Engineer: The target is an unannotated protein from a freshwater metagenome, possibly just one domain of it.

Target sequence: MVVAGSSMEPTLSEGDRLLVRWGGAPRPGQIVVVEWMGRPGILLVKRLIRREGAGWWIEGDGESLGNDSRSFGAISPDEILGTVLFRYQRRKRSRT

Starting minibinder: QNPNGEKYMVIMLRYRKFKGKRAWVLAAALFDENGNLLDGKLVRVDADGSHVVPEEEPEEFSPEFEERMDRNIEAFLEKLKKQQ

Co-folded model of the target and the binder:
Amino acid sequence: MVVAGSSMEPTLSEGDRLLVRWGGAPRPGQIVVVEWMGRPGILLVKRLIRREGAGWWIEGDGESLGNDSRSFGAISPDEILGTVLFRYQRRKRSRT
Amino acid sequence: QNPNGEKYMVIMLRYRKFKGKRAWVLAAALFDENGNLLDGKLVRVDADGSHVVPEEEPEEFSPEFEERMDRNIEAFLEKLKKQQ
Repeated sequence: MVVAGSSMEPTLSEGDRLLVRWGGAPRPGQIVVVEWMGRPGILLVKRLIRREGAGWWIEGDGESLGNDSRSFGAISPDEILGTVLFRYQRRKRSRT
Repeated sequence: QNPNGEKYMVIMLRYRKFKGKRAWVLAAALFDENGNLLDGKLVRVDADGSHVVPEEEPEEFSPEFEERMDRNIEAFLEKLKKQQ
């Protein structure tokens, strides 16, 4: 039995690729790529929710609380590396 | 600061268990406006529960640009497999 209608598409899946525009000025509602100062070298892919003081509030869209502003507060605009333009799949399938 | 070209990053998502927790472990590759690889490395990405809502495909994302990036991505990923 397939529960196709209840899946959270478009959601991130294994094999997906995200095209990210490097830099620029993000807007609320966009998905952003963040290198948070608390864990350098780890990229966060989260939704930009709103400005919060001099920074930005980011949240993951899932049901579980992850590494986002609900845990560590707003981030600096300088920590936003770029905005996700769209998600796509590699065209070729794996071969057997 | 602006060398007359936009830069793009491609983040390749791979779902893996890491220390008993679900995590996305990625390679990130930075490209110039022509699809040439500028940099790339293994990074970790925390995207649990994030939704990526596709926006309109940018005009610069031609089939030729995508194909060039895809070839460079595949070469980069193969190199990373050898490092694991």

All structures and outcomes here come from prediction rather than measurement, so real binding may differ.

The first trial changes the binder's S to R at position 50 and E to D at position 74. What happens?

Analyst: The pair is disfavored by the calculation, and the starting design remains the parent. S50 hydrogen-bonds to the target's V45 backbone, and E74 forms salt bridges with its R17 and R90. The variant cannot be placed reliably, so crowding by arginine and aspartate's shorter reach are only guesses.

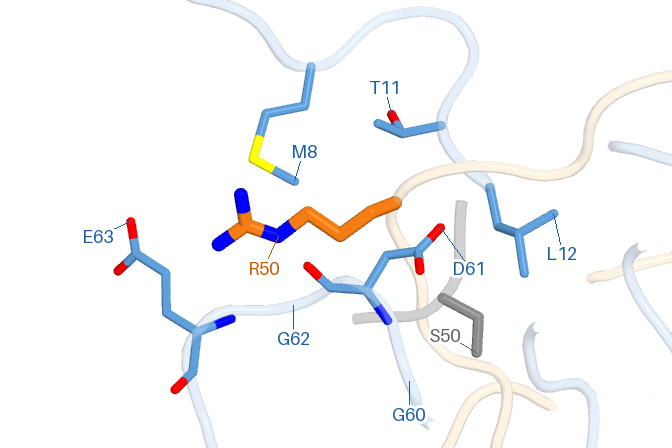
S to R at position 50 near target T11, L12 and D61, with the old side chain gray, the new one orange and target residues blue. Only one of the repeated predictions is pictured each time, with dashes for its possible hydrogen bonds; the discussion ignores those that don't recur across predictions.

Engineer: What about F to L at position 61 with E to I at position 66?

Analyst: The calculation is indifferent, so the parent stays. In a binder loop, F61 lies against the target's L19, F86 and Y88, while leucine keeps only L19. Position 66 hardly reaches the target either way. New contacts from binder V52 and V53 may compensate.

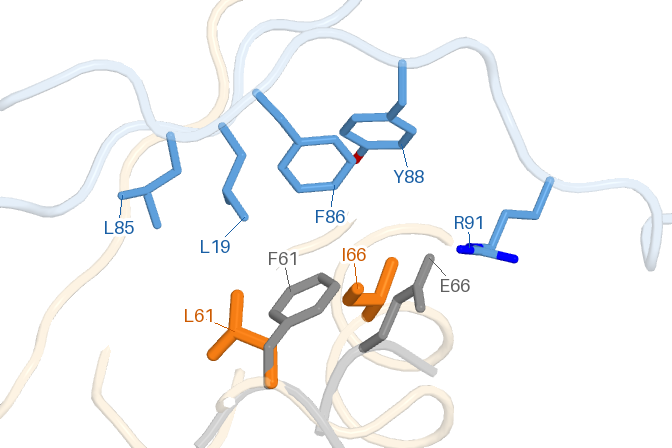
F to L at position 61 and E to I at position 66, with target L19, F86 and Y88.

Engineer: And E to Y at position 6 with A to I at position 47?

Analyst: Strongly favored by the calculation, this becomes the parent. Position 6 trades a salt bridge with target R21 for ring packing on target W22. On the binder's fourth strand, I47 keeps alanine's contact with target V45 and also reaches L12. Both plausibly bury more nonpolar surface, though their shares cannot be separated.

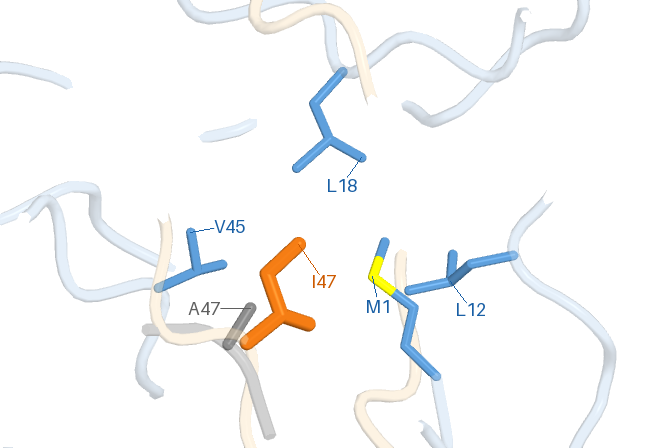
A to I at position 47, with target L12, L18 and V45.

Engineer: How does Y to D at position 6 fare with E to L at position 55?

Analyst: The calculation strongly disfavors it. The mutations remove the ring that rests on target W22 and the charge that pairs with target R87. Either loss could matter, and no dependable complex emerges to distinguish them.

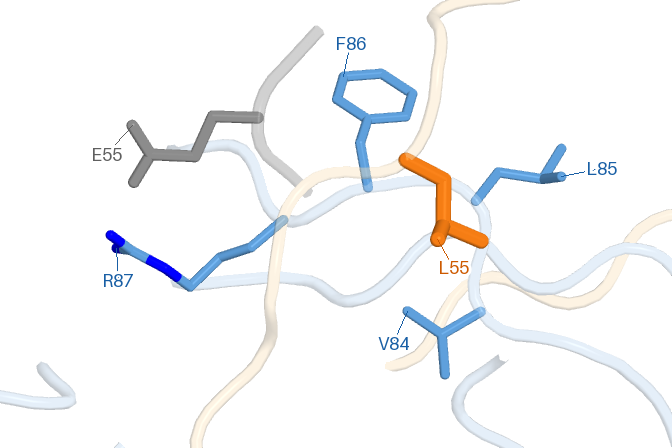
E to L at position 55, with target F86 and R87.

Engineer: Take M to F at position 9 and M to L at position 12.

Analyst: These are heavily disfavored, leaving the binder's placement uncertain. Both lie on its first strand, where M9 pairs backbones with target V20 and nestles against V20 and W22, and M12 touches target R17. A rigid ring may fit poorly where flexible methionine sits.

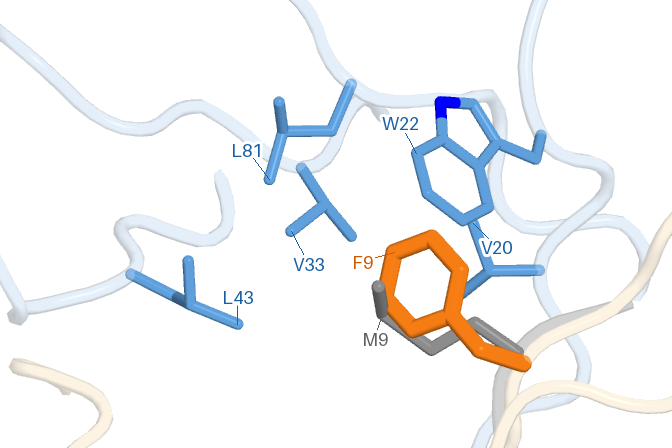
M to F at position 9, with target V20, W22 and V33.

Engineer: What comes of V to W at position 45 with P to L at position 58?

Analyst: The result is disfavored. Tryptophan touches target L43 as valine does, but leucine loses proline's packing on target L85 and F86. The binder shifts, and its D46 loses a backbone bond to target V45 and a salt bridge to K46. Extra bulk may disturb the neighboring strand pairing.

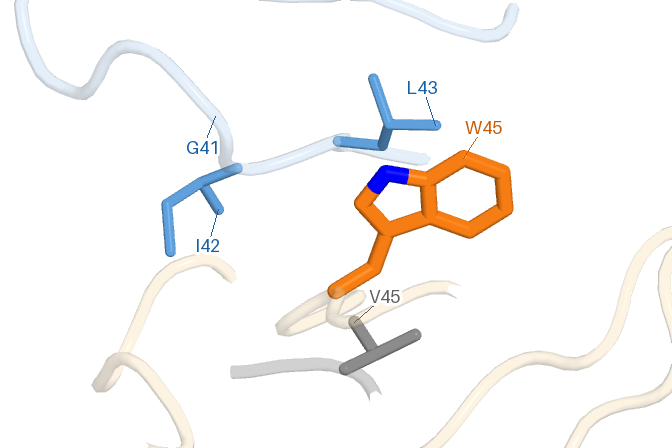
V to W at position 45, with target I42 and L43.

Engineer: Suppose we make D to F at position 46 and E to F at position 57.

Analyst: The calculation disfavors that. D46 bonds to the backbones of target L43 and V45, touches L44, forms a salt bridge with K46 and hydrogen-bonds to N67. In the shifted complex, F46 merely rests on target I42, and position 57 loses target F86. A ring seems a poor substitute in that polar network.

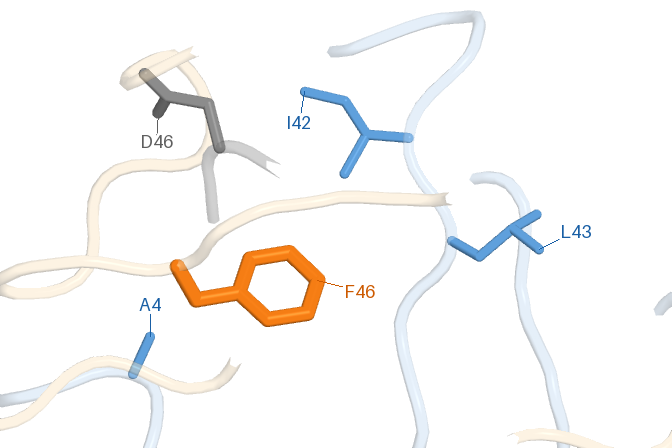
D to F at position 46, with target I42 and L43.

Engineer: And M to T at position 9 with D to R at position 70?

Analyst: This pair is strongly disfavored, with no trustworthy pose. Threonine offers less nonpolar reach toward target V20 and W22. On the binder's helix, D70 pairs with target R17, so arginine there could turn attraction into repulsion.

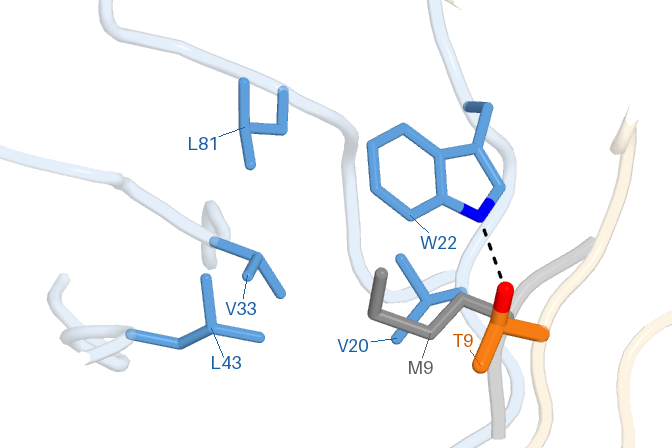
M to T at position 9, with target V20 and W22.

Engineer: What does I to Y at position 11 do alongside S to I at position 50?

Analyst: It is disfavored by a wide margin, and the model finds no convincing arrangement. I11 pairs backbones with target L18 and packs against V20 and V33, where tyrosine may be too large and polar. S50 only grazes target D61 and G62, though its replacement could still contribute.

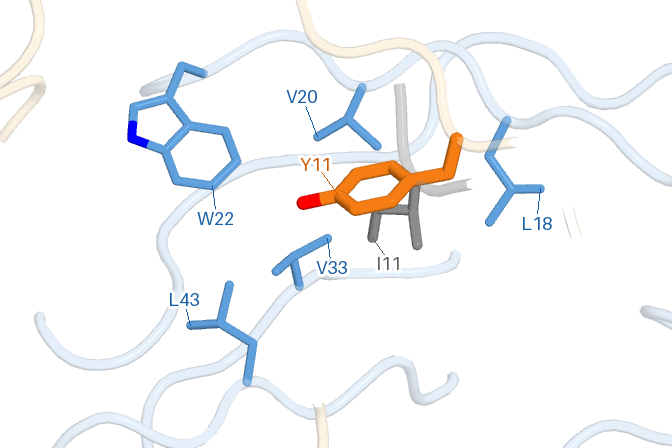
I to Y at position 11, with target L18, V20 and V33.

Engineer: Consider I to M at position 47 with E to D at position 67.

Analyst: The calculation disfavors them. Methionine fails to hold isoleucine's contacts with target L12 and V45. D67, unlike the peripheral E67, forms a salt bridge with target R90, but binder E74 loses its bridges to R17 and R90. The losses apparently outweigh the gain.

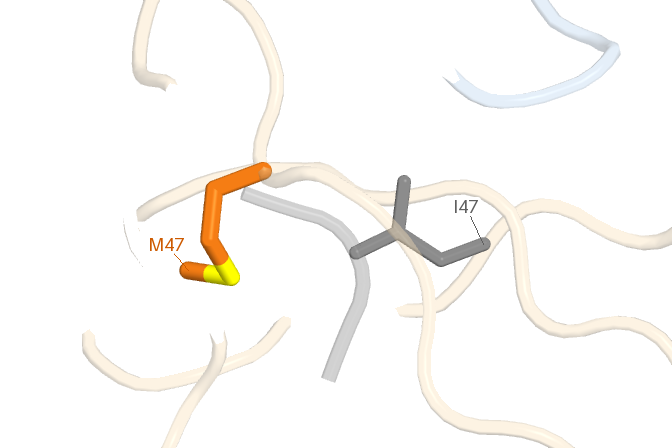
I to M at position 47.

Engineer: How about M to I at position 9 and W to L at position 24?

Analyst: That is strongly disfavored. I9 retains the backbone bond to target V20 and contact with W22, but stops packing against V20. On the second strand, leucine loses tryptophan's contact with target L12, and the binder shifts. Both replacements may lack the necessary reach.

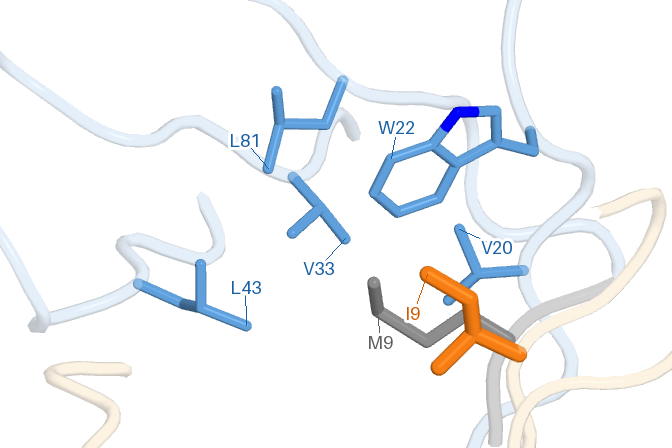
M to I at position 9, with target V20 and W22.

Engineer: And D to S at position 46 with E to K at position 55?

Analyst: The variant is disfavored, and its pose moves. Serine keeps hydrogen bonds to target L43 and N67 but loses V45, L44 and the K46 salt bridge. Lysine gives up the bridge to target R87. Removing two acids from this basic surface is a plausible cause.

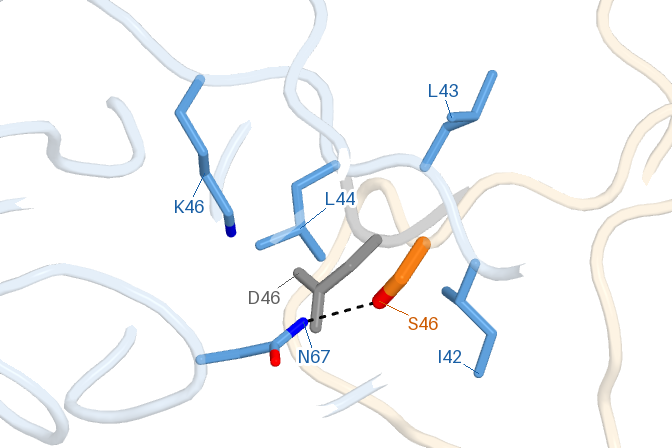
D to S at position 46, with target L43, K46 and N67.

Engineer: What follows from R to I at position 14 with L to Y at position 26?

Analyst: The calculation favors it, making it the new parent. Position 14 loses its salt bridge with target E14 and has no lasting contact. Y26, on the second strand, reaches target L12, which leucine does not. Covering that nonpolar loop residue may help, though neither mutation is tested alone.

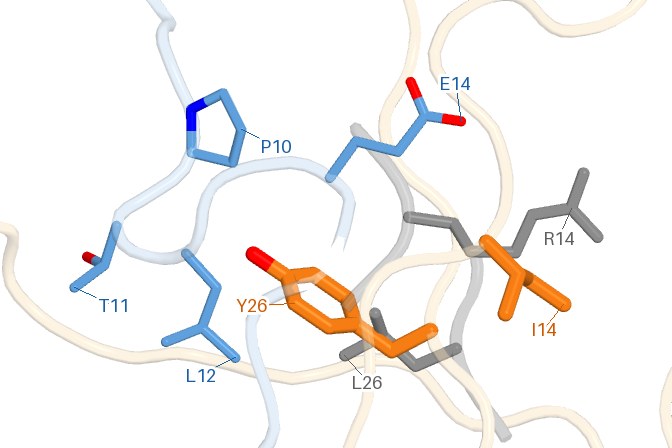
R to I at position 14 and L to Y at position 26, with target L12 and E14.

Engineer: Try L to A at position 30 with D to N at position 46.

Analyst: The calculation sees little difference, and the parent is kept. Alanine loses contact with target W22. Asparagine preserves both backbone bonds and the packing on target L44, and hydrogen-bonds to K46 in place of the salt bridge. That suggests a full charge is dispensable here.

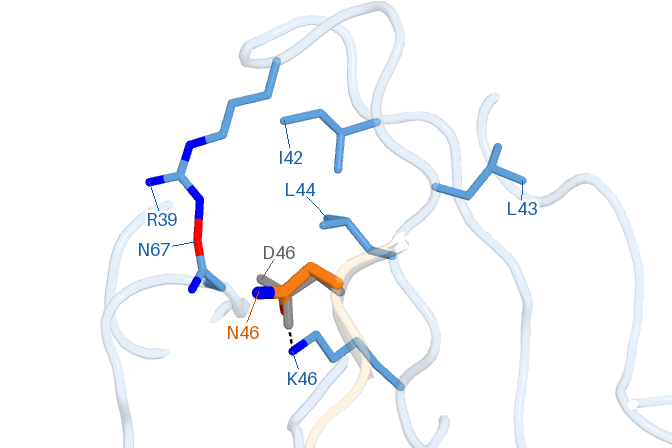
D to N at position 46, with target L44, K46 and N67.

Engineer: What about M to R at position 9 and H to Y at position 51?

Analyst: They are disfavored together. Arginine keeps the backbone bond and touches target W22, but loses packing on V20 and brings charge to a nonpolar patch. That may outweigh tyrosine's new contacts with target L18 and I31, where histidine has no stable partner.

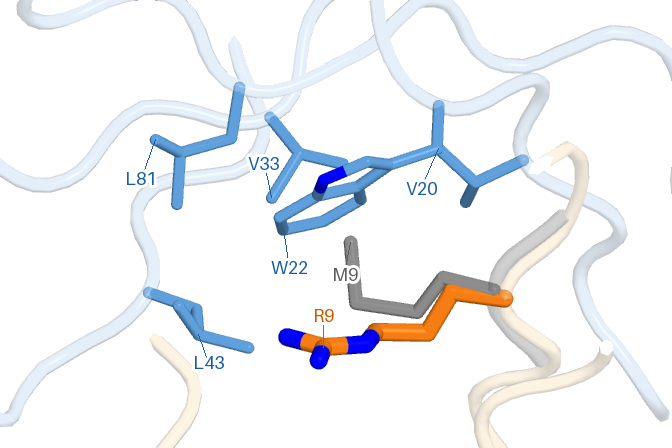
M to R at position 9, with target V20, W22 and V33.

Engineer: And N to P at position 2 with G to V at position 49?

Analyst: This pair is favored by the calculation and becomes the parent. Proline settles against target W22, which asparagine only brushes. G49 has no persistent contact, whereas V49 packs on target I31 and K46 and hydrogen-bonds through its backbone to T11. Binder D48 and S50 gain bonds to target D61, and D48 also to V45, suggesting a better-seated loop.

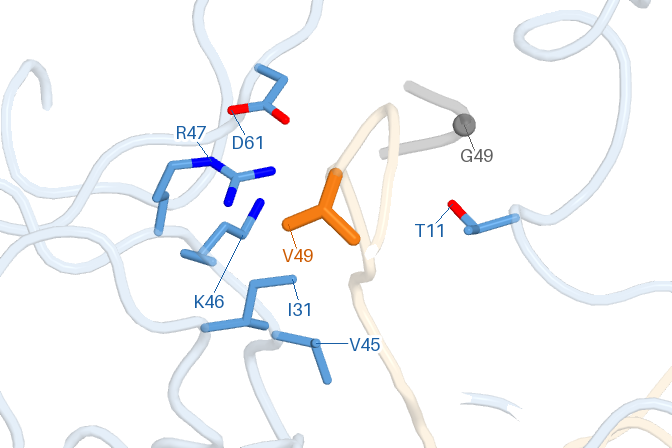
G to V at position 49, with target T11, I31 and K46.

Engineer: How does K to A at position 7 fare with V to G at position 49?

Analyst: The calculation strongly disfavors it. Alanine retains the backbone bond to target W22, but glycine loses target T11 and I31 and scarcely reaches K46. The binder shifts, and its D48 lets go of target V45. This points toward valine mattering, although the lysine change prevents a clean test.

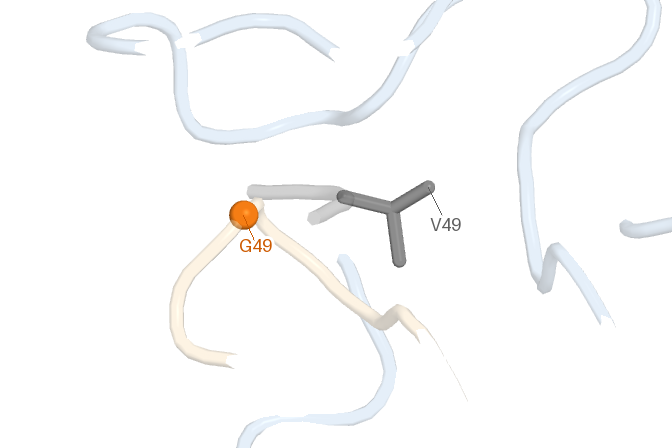
V to G at position 49.

Engineer: Take L to R at position 13 and V to D at position 52.

Analyst: Neither favored nor disfavored, they are not carried forward. Arginine still packs on target L12 and adds a hydrogen bond to its backbone. Aspartate gives up valine's packing on target I31 and F86. New bonds from binder H51 to target D61 may help balance that.

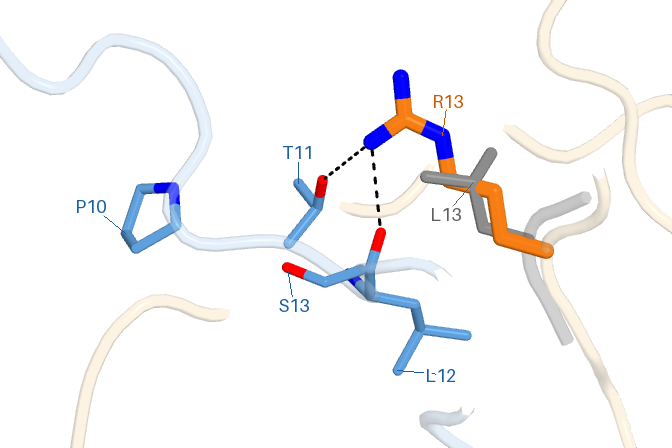
L to R at position 13, with target L12 and S13.

Engineer: And D to E at position 46 with H to Y at position 51?

Analyst: The calculation rates it about level, so the parent stands. Glutamate keeps the bonds to target L43, V45 and N67 while moving its salt bridge from K46 to R39. Tyrosine keeps histidine's backbone bond to target R47 and adds packing there. Its tolerance here hints that R9 was the earlier liability, although the parents differ.

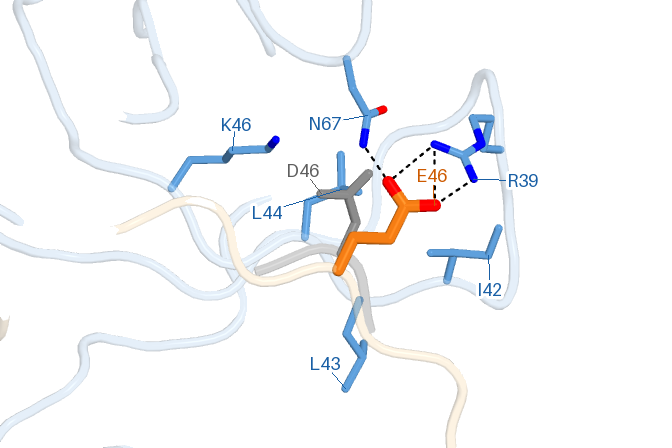
D to E at position 46, with target R39, K46 and N67.

Engineer: Which design comes out best overall?

Analyst: The current parent, which carries P2, Y6, I14, Y26, I47 and V49. It is strongly favored over the start, with a confidently predicted interface.

Final sequence: QPPNGYKYMVIMLIYRKFKGKRAWVYAAALFDENGNLLDGKLVRVDIDVSHVVPEEEPEEFSPEFEERMDRNIEAFLEKLKKQQ

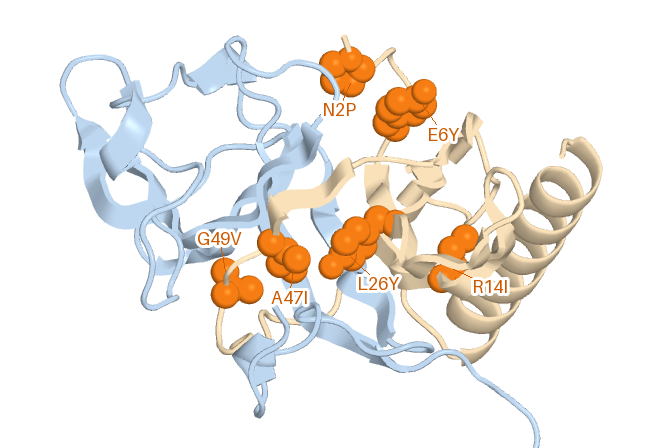
The final complex, with the target pale blue, the binder pale orange and side chains that differ from the start as orange spheres.

Engineer: What does this target want from a binder?

Analyst: The predictions favor two stretches of backbone pairing: binder positions 7, 9 and 11 with target W22, V20 and L18, and binder positions 44 to 48 with target L43 and V45.

Around these, they favor fitted nonpolar side chains: flexible methionine at 9, isoleucine at 11 and 47, valine at 49, tyrosine at 26 over target L12, and P2 and Y6 against target W22. Position 46 suits aspartate, asparagine or glutamate, which all preserve both backbone bonds. Acids at 70 and 74 complement target R17, while positions 13, 30, 52 and 61 appear more forgiving.

The predictions argue against replacing M9, putting rings at 11 or 46, returning 49 to glycine, or reversing charges that face target arginines. Because every mutation comes paired with another, these preferences for individual positions remain inferences.